Q: The target is an antibiotic biosynthesis monooxygenase from Pseudanabaena sp. PCC 7367.

Target sequence: MMTDLRYYAFATISVKPEFFADAKQAILAILPQTLAEEGCEMFTLHTDYDGVDYDEAEPILYLYEIFADEAAFNFHHAQAYTKQVFEKYKTWLAGEVIIKRLKRLPPEI

Starting minibinder: QSAEEKLLMFYVTLSPKAQERVERVFQKYGLADLDEEALEKARERVKGLSPEEKAELREKLGEFFAEALKKKLSQ

The predicted pose of the binder on its target:
């Protein structure tokens, strides 16, 4: 049976400008623990190509994540270190975190 | 324990796939060299730890790793 069980997630994180650096650092702080998770296959943080102008409204962080399966995705989100990021984010975000589960289209490279 | 030794102790507790991810970070930011003698020393220091003890160690050394990376990124 050839079923792709991977959980591909793309998160869009709209941050209040004054907290952009804090929001970025909160993810960096859990990066070693996240990379150590057996089921974490990719966890990469991005922002807009043109960079962030701190004088403009609503800079955005993007996370592209790949977990071995849905259980691995749930495991990551159940960890105390992950939950602590979401608690901090209640104060720092300009809106809700938007997380899309993606489907990988063939061919796999 | 040196900074590099702590990072290698973190590294040796990981699955092979996790090691590949962490190794790229070590190399990109110059955090640790994967010298074979140093790796064997790190493996000996974590040898005999229970799964619970390894998880506690990973948590503590993961925090150290995050701080080391933060310092590199602020340079």
């Amino acid at each position: 049976m050839m079923t792709d069980l991977r959980y591909y997630a793309f998160a869009t994180i709209s941050v209040k400008p004054e907290f952009f650096a804090d929001a970025k650092q909160a993810i960096l702080a859990i990066l070693p623990q996240t990379l150590a998770e057996e089921g974490c296959e990719m966890f990469t943080l991005h922002t807009d190509y043109d960079g962030v102008d701190y004088d403009e409204a609503e800079p955005i962080l993007y996370l592209y994540e790949i977990f071995a399966d849905e259980a691995a995705f749930n495991f990551h989100h159940a960890q105390a270190y992950t939950k602590q990021v979401f608690e901090k984010y209640k104060t720092w975000l300009a809106g809700e975190v938007i997380i899309k589960r993606l489907k990988r289209l063939p061919p796999e490279i | 324990q040196s900074a590099e030794e702590k990072l290698l102790m973190f590294y040796v507790t990981l699955s092979p796939k996790a090691q590949e991810r962490v190794e790229r970070v070590f190399q990109k930011y110059g955090l640790a060299d994967l010298d074979e003698e140093a790796l064997e020393k790190a493996r000996e220091r974590v040898k005999g730890l229970s799964p619970e003890e390894k998880a506690e160690l990973r948590e503590k050394l993961g925090e150290f790793f995050a701080e080391a990376l933060k310092k590199k990124l602020s340079q």

A: All structures here, and all judgements of whether binding rises, falls or holds, are computed rather than measured.

Q: If the binder carries A66M, does binding get stronger?

A: No, it is predicted to weaken, so the starting design remains the parent for the next round. Ala66, in the binder's helix 4, rests against the target's Ala29 and Pro32. With methionine the binder has no reliable placement, perhaps because this parent leaves too little room.

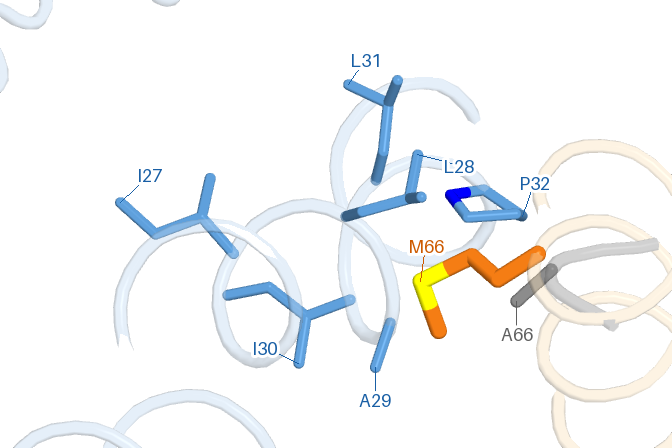
A66M overlaid on the parent's pose, with the old side chain gray, the new one orange and target residues, including Ala29 and Pro32, blue. In every panel, a dashed line is a polar contact in that particular model; some don't hold up in repeat predictions, and the text doesn't count them.

Q: What does F65A do to binding?

A: It greatly enhances predicted binding, and this variant becomes the parent. Either side chain at this helix 4 position touches the target's Pro32. The binder's Ser15 gains a hydrogen bond to target Glu38, while its Val22 and Leu69 reach target Ala36 and Ala29, respectively. Binder Arg21 loses target Glu41, and binder Ala66 leaves Ala29 and Pro32. Removing the bulky ring may let the helices settle more snugly.

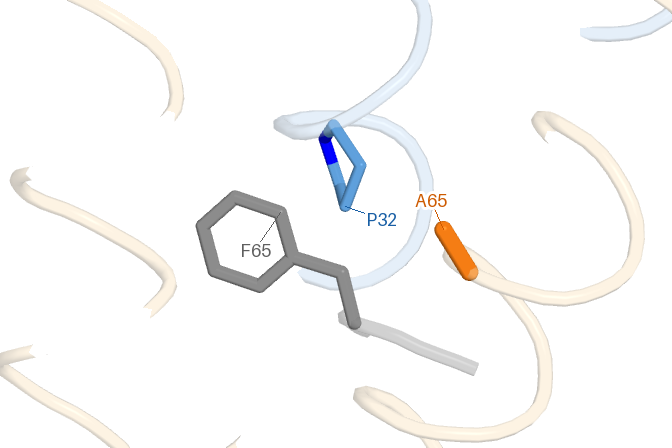
F65A beside the target's Pro32.

Q: How would you characterise A66M on this parent?

A: Neutral: modelled binding is about the same, and the parent stays. Methionine trades alanine's contact with target Gln33 for one with Ala29, which binder Lys70 also reaches. The earlier penalty is gone, suggesting that F65A makes a longer neighbour tolerable.

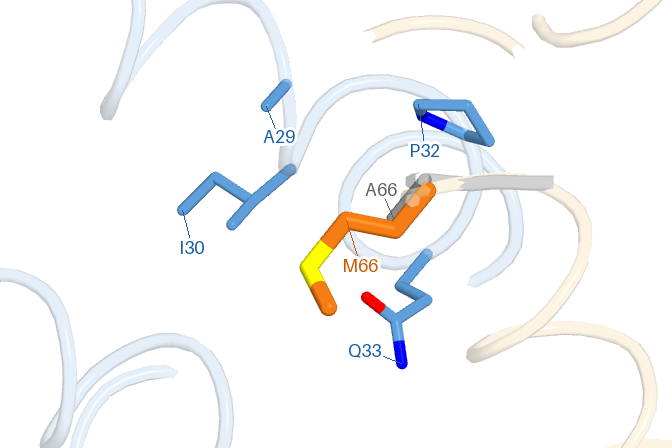
A66M near the target's Ala29 and Gln33.

Q: True or false: L73V boosts affinity.

A: False; predicted affinity falls sharply, so leucine stays. Both side chains, in helix 4, touch the target's Gln25 and Leu28, and the binder's Leu69 and Lys70 even gain contacts. The contacts don't explain the loss, though valine's shorter reach and lower helix propensity might.

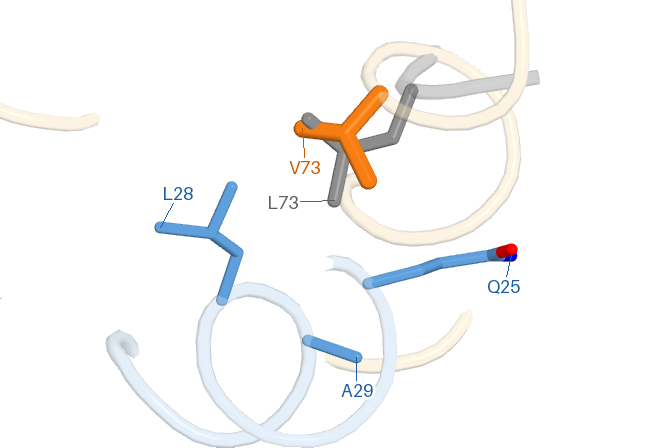
L73V with the target's Gln25, Leu28 and Ala29.

Q: Would L69Q, K70L, L73A and S74R together strengthen binding?

A: No, it is expected to weaken greatly, and the set is dropped. In the parent's helix 4, Leu69 covers target Ala29 and Pro32, and Leu73 covers target Gln25 and Leu28. The binder's Lys70 and Ser74 both hydrogen-bond with Gln25. The variant cannot be placed with confidence. Losing two hydrophobic leucines is a plausible cause, but no mutation is isolated.

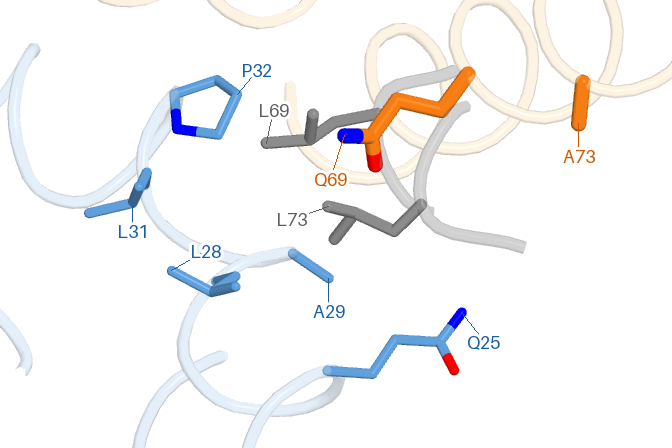
L69Q and L73A overlaid on the parent's pose, near the target's Gln25, Leu28, Ala29 and Pro32.

Q: Explain what F10L does to binding.

A: It severely impairs predicted binding, so phenylalanine is kept. Phe10, in the binder's helix 1, lies against target Pro32 and Ala36, whereas the leucine variant finds no dependable binding mode. A broad aromatic face probably covers these small residues better.

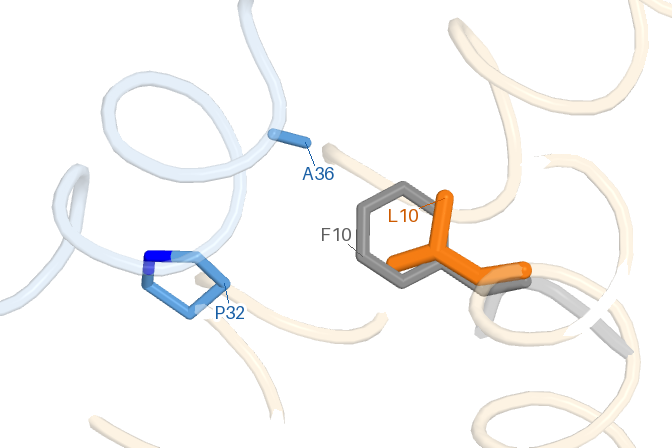
F10L beside the target's Pro32 and Ala36.

Q: Characterise the effect of G62S.

A: Unfavourable: computed binding suffers, and glycine stays. Gly62, in the binder's helix 4, only grazes target Gln33, while serine presses against it. Even a small side chain may crowd this spot.

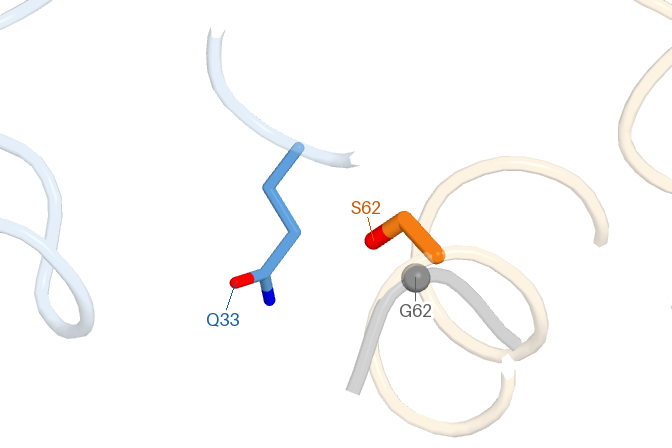
G62S next to the target's Gln33.

Q: True or false: E63Q raises affinity.

A: False; predicted affinity stays about level, and the parent is unchanged. Glutamate and glutamine both just brush target Gln33 from helix 4, so the charge here seems to matter little.

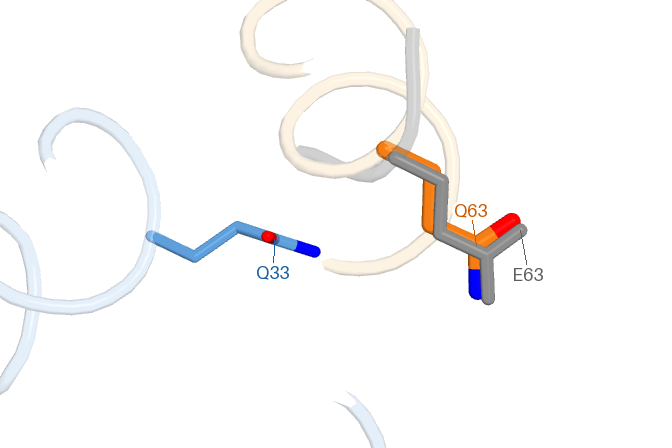
E63Q next to the target's Gln33.

Q: If the binder carries R21H, V25T, L69V and K70E, does it bind more tightly?

A: No, modelled binding is far weaker, and none is kept. From helix 2, the parent's Arg21 hydrogen-bonds to the backbone of target Leu35, Glu37 and Cys40, and binder Val25 touches target Leu31. The other two mutations alter helix 4 where it meets the target's Gln25, Ala29 and Pro32. No convincing complex emerges. Histidine is unlikely to reproduce arginine's bonds, though any of the four could contribute.

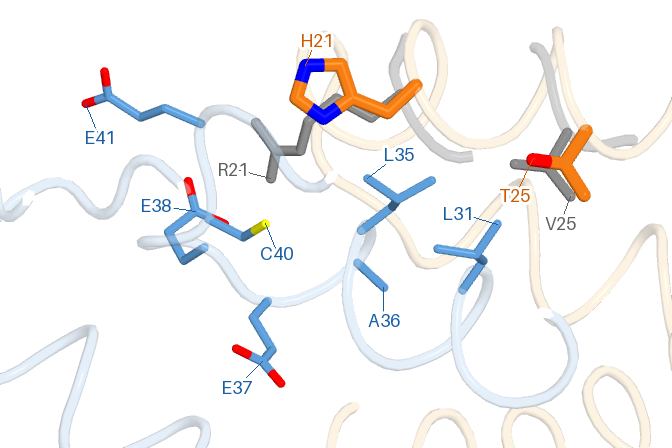
R21H and V25T near the target's Leu31, Leu35, Glu37 and Cys40.

Q: What do V25I, A65F, L69F and K70E do together?

A: They badly impair predicted binding and are discarded. Binder Ile25 loses target Leu31 and only skims Pro32 and Leu35. Both new phenylalanines meet Pro32, while the binder's Phe10 loses it. Binder Glu70 touches target Ala29 in place of the backbone hydrogen bond to Gln25, which binder Leu73 also leaves. Crowding around the proline would fit the earlier benefit of F65A.

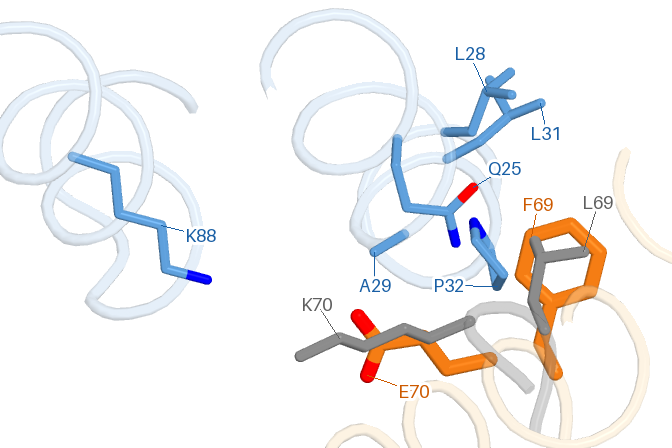
L69F and K70E with the target's Gln25, Ala29, Pro32 and Lys88.

Q: How would you characterise F10G, R21K, V25G and E63L combined?

A: Strongly unfavourable for computed binding, so the parent stands. The glycines remove side chains covering the target's Leu31, Pro32 and Ala36, lysine lacks arginine's forked hydrogen-bonding group, and leucine replaces a glutamate that hardly reaches the target. The variant's placement is uncertain. Losing the binder's Phe10 probably contributes, given F10L.

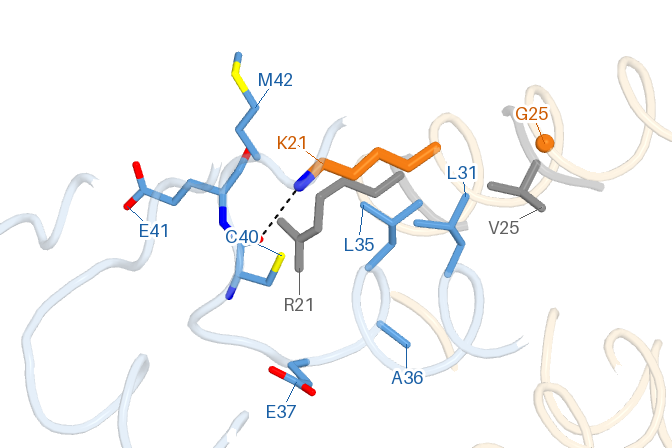
R21K and V25G near the target's Leu31, Leu35, Glu37 and Cys40.

Q: True or false: K28A increases affinity.

A: True, predicted affinity goes up, and this becomes the parent. Neither lysine nor alanine at this helix 2 position keeps in contact with the target, so contacts offer no explanation. Alanine may stabilise the helix.

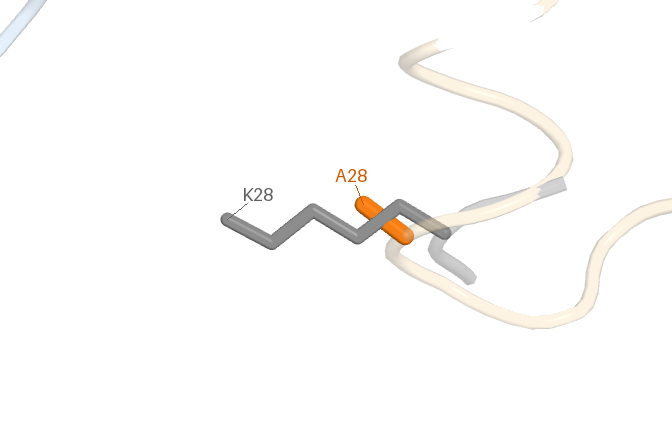
K28A, with no target residue close enough to draw.

Q: Would V25L make binding stronger?

A: No, it is expected to stay about the same, so valine remains. Leucine keeps target Leu31 and adds Pro32 and Leu35, but binder Leu69 loses target Ala29. The gains and loss may cancel.

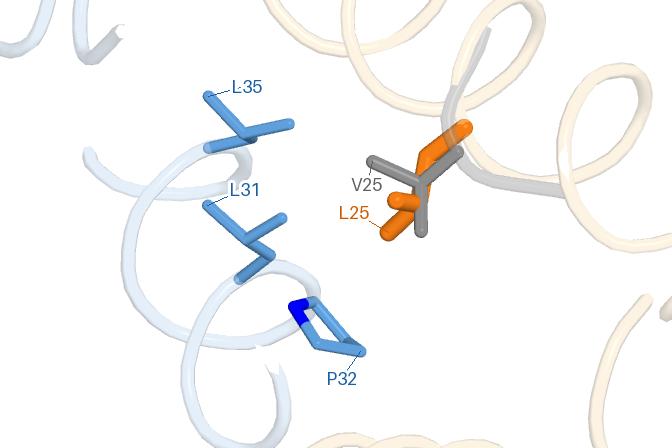
V25L with the target's Leu31, Pro32 and Leu35.

Q: Explain what Q27E, A66Q, L69M and K70E do together.

A: They enhance modelled binding, and all four pass into the parent. Binder Met69 keeps target Ala29 and Pro32 and adds Leu28, while binder Gln66 meets target Ala29 and Ile30 instead of Gln33. K70E gives up the backbone hydrogen bond to target Gln25 but removes a like charge near target Lys88. Binder position 27 makes no lasting contact either way. The binder's Val25 and Leu73 also gain Pro32 and Ala29, respectively. Fuller packing and less repulsion may both help, but the credit belongs to the set.

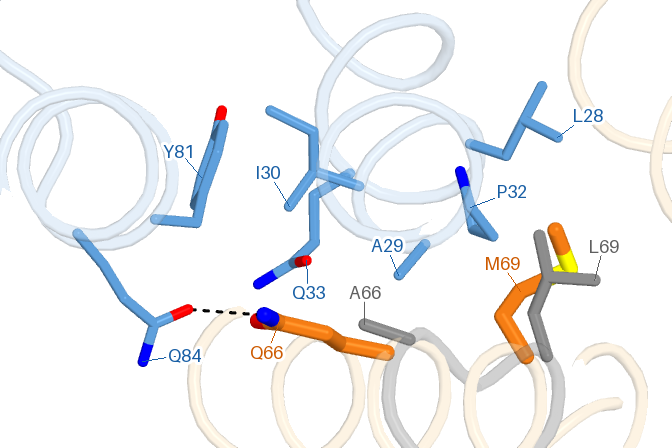
L69M and A66Q near the target's Leu28, Ala29, Ile30 and Pro32.

Q: Characterise the combination F10Y, G62Y, A65V and E70Q.

A: Unfavourable: predicted binding suffers, and the parent stays. Binder Tyr10 meets target Gln33 instead of Pro32 and Ala36. Binder Tyr62 trades glycine's backbone hydrogen bond to Gln33 for target Ala29, Tyr81 and Gln84. The binder's Val65 adds Ala29, and its Gln70 grazes target Gln25. The whole binder shifts, gaining some contacts but breaking the bonds from its Ser15 to target Glu38 and its Arg21 to target Glu37. The added bulk may push it out of position.

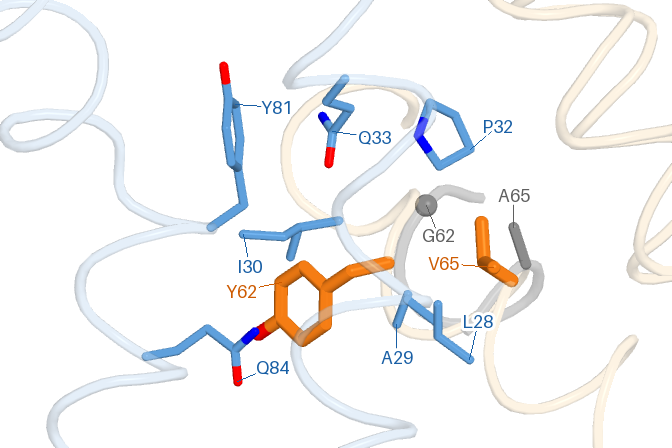
G62Y and A65V, with the parent overlaid on the new pose, near the target's Ala29, Pro32, Tyr81 and Gln84.

Q: True or false: E70Q alone boosts affinity.

A: False; computed affinity stays roughly level, and glutamate is retained. It lightly touches target Ala29 and Lys88, whereas glutamine brushes only Ala29. A negative charge here appears unnecessary.

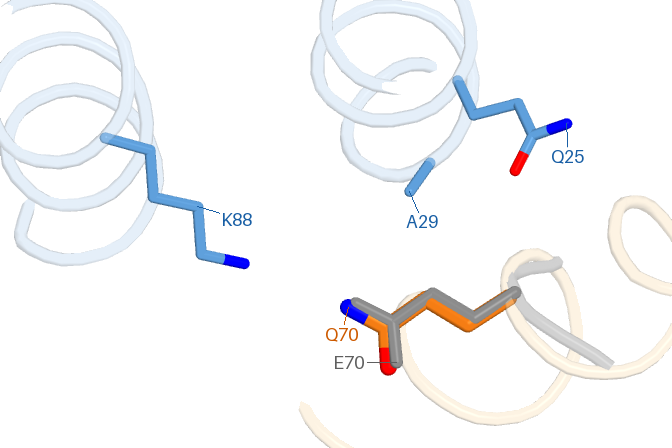
E70Q with the target's Gln25, Ala29 and Lys88.

Q: If the binder carries S15K, does binding strengthen?

A: No, it is predicted to be about the same, so serine stays. In this binder loop, lysine replaces serine's hydrogen bond to target Glu38 with packing and a salt bridge, apparently an even trade.

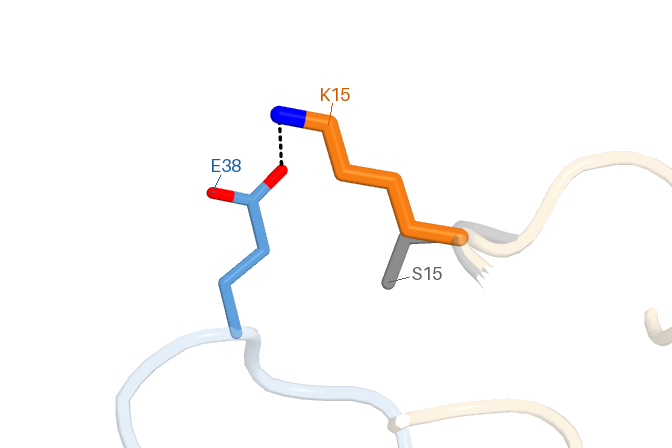
S15K beside the target's Glu38.

Q: Which design is best overall?

A: The one carrying Q27E, K28A, F65A, A66Q, L69M and K70E. It is predicted to bind far better than the start, with a confidently modelled interface.

Its sequence: QSAEEKLLMFYVTLSPKAQERVERVFEAYGLADLDEEALEKARERVKGLSPEEKAELREKLGEFAQEAMEKKLSQ

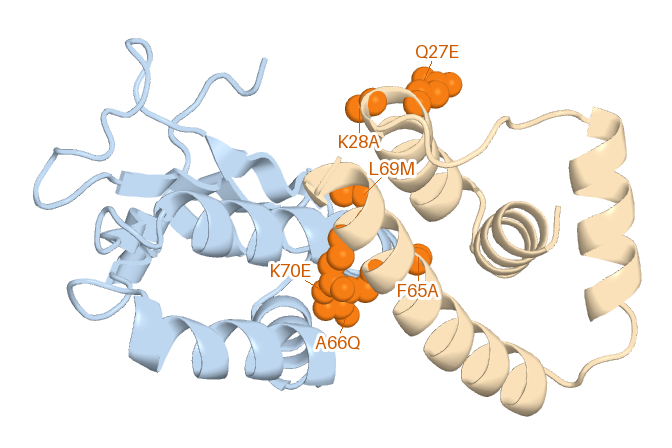
The final complex, with the target pale blue, the binder pale orange and side chains that differ from the start as orange spheres.

Q: What does this target want from a binder?

A: The predictions favour close, mostly hydrophobic cover of the target's helical stretch from Leu28 to Ala36. On the binder, that means aromatic Phe10, aliphatic Val22 and Val25, methionine or leucine at 69, and Leu73, with small residues at 62 and 65. Binder Arg21 supplies hydrogen bonds to the target's backbone, though it is never varied alone, and either serine or lysine at binder position 15 suits target Glu38. Neutral glutamine is tolerated at binder positions 63 and 70.

The predictions argue against trimming the binder's Phe10 or Leu73, adding a side chain at 62, or placing a bulky ring at 65, against the target's Pro32.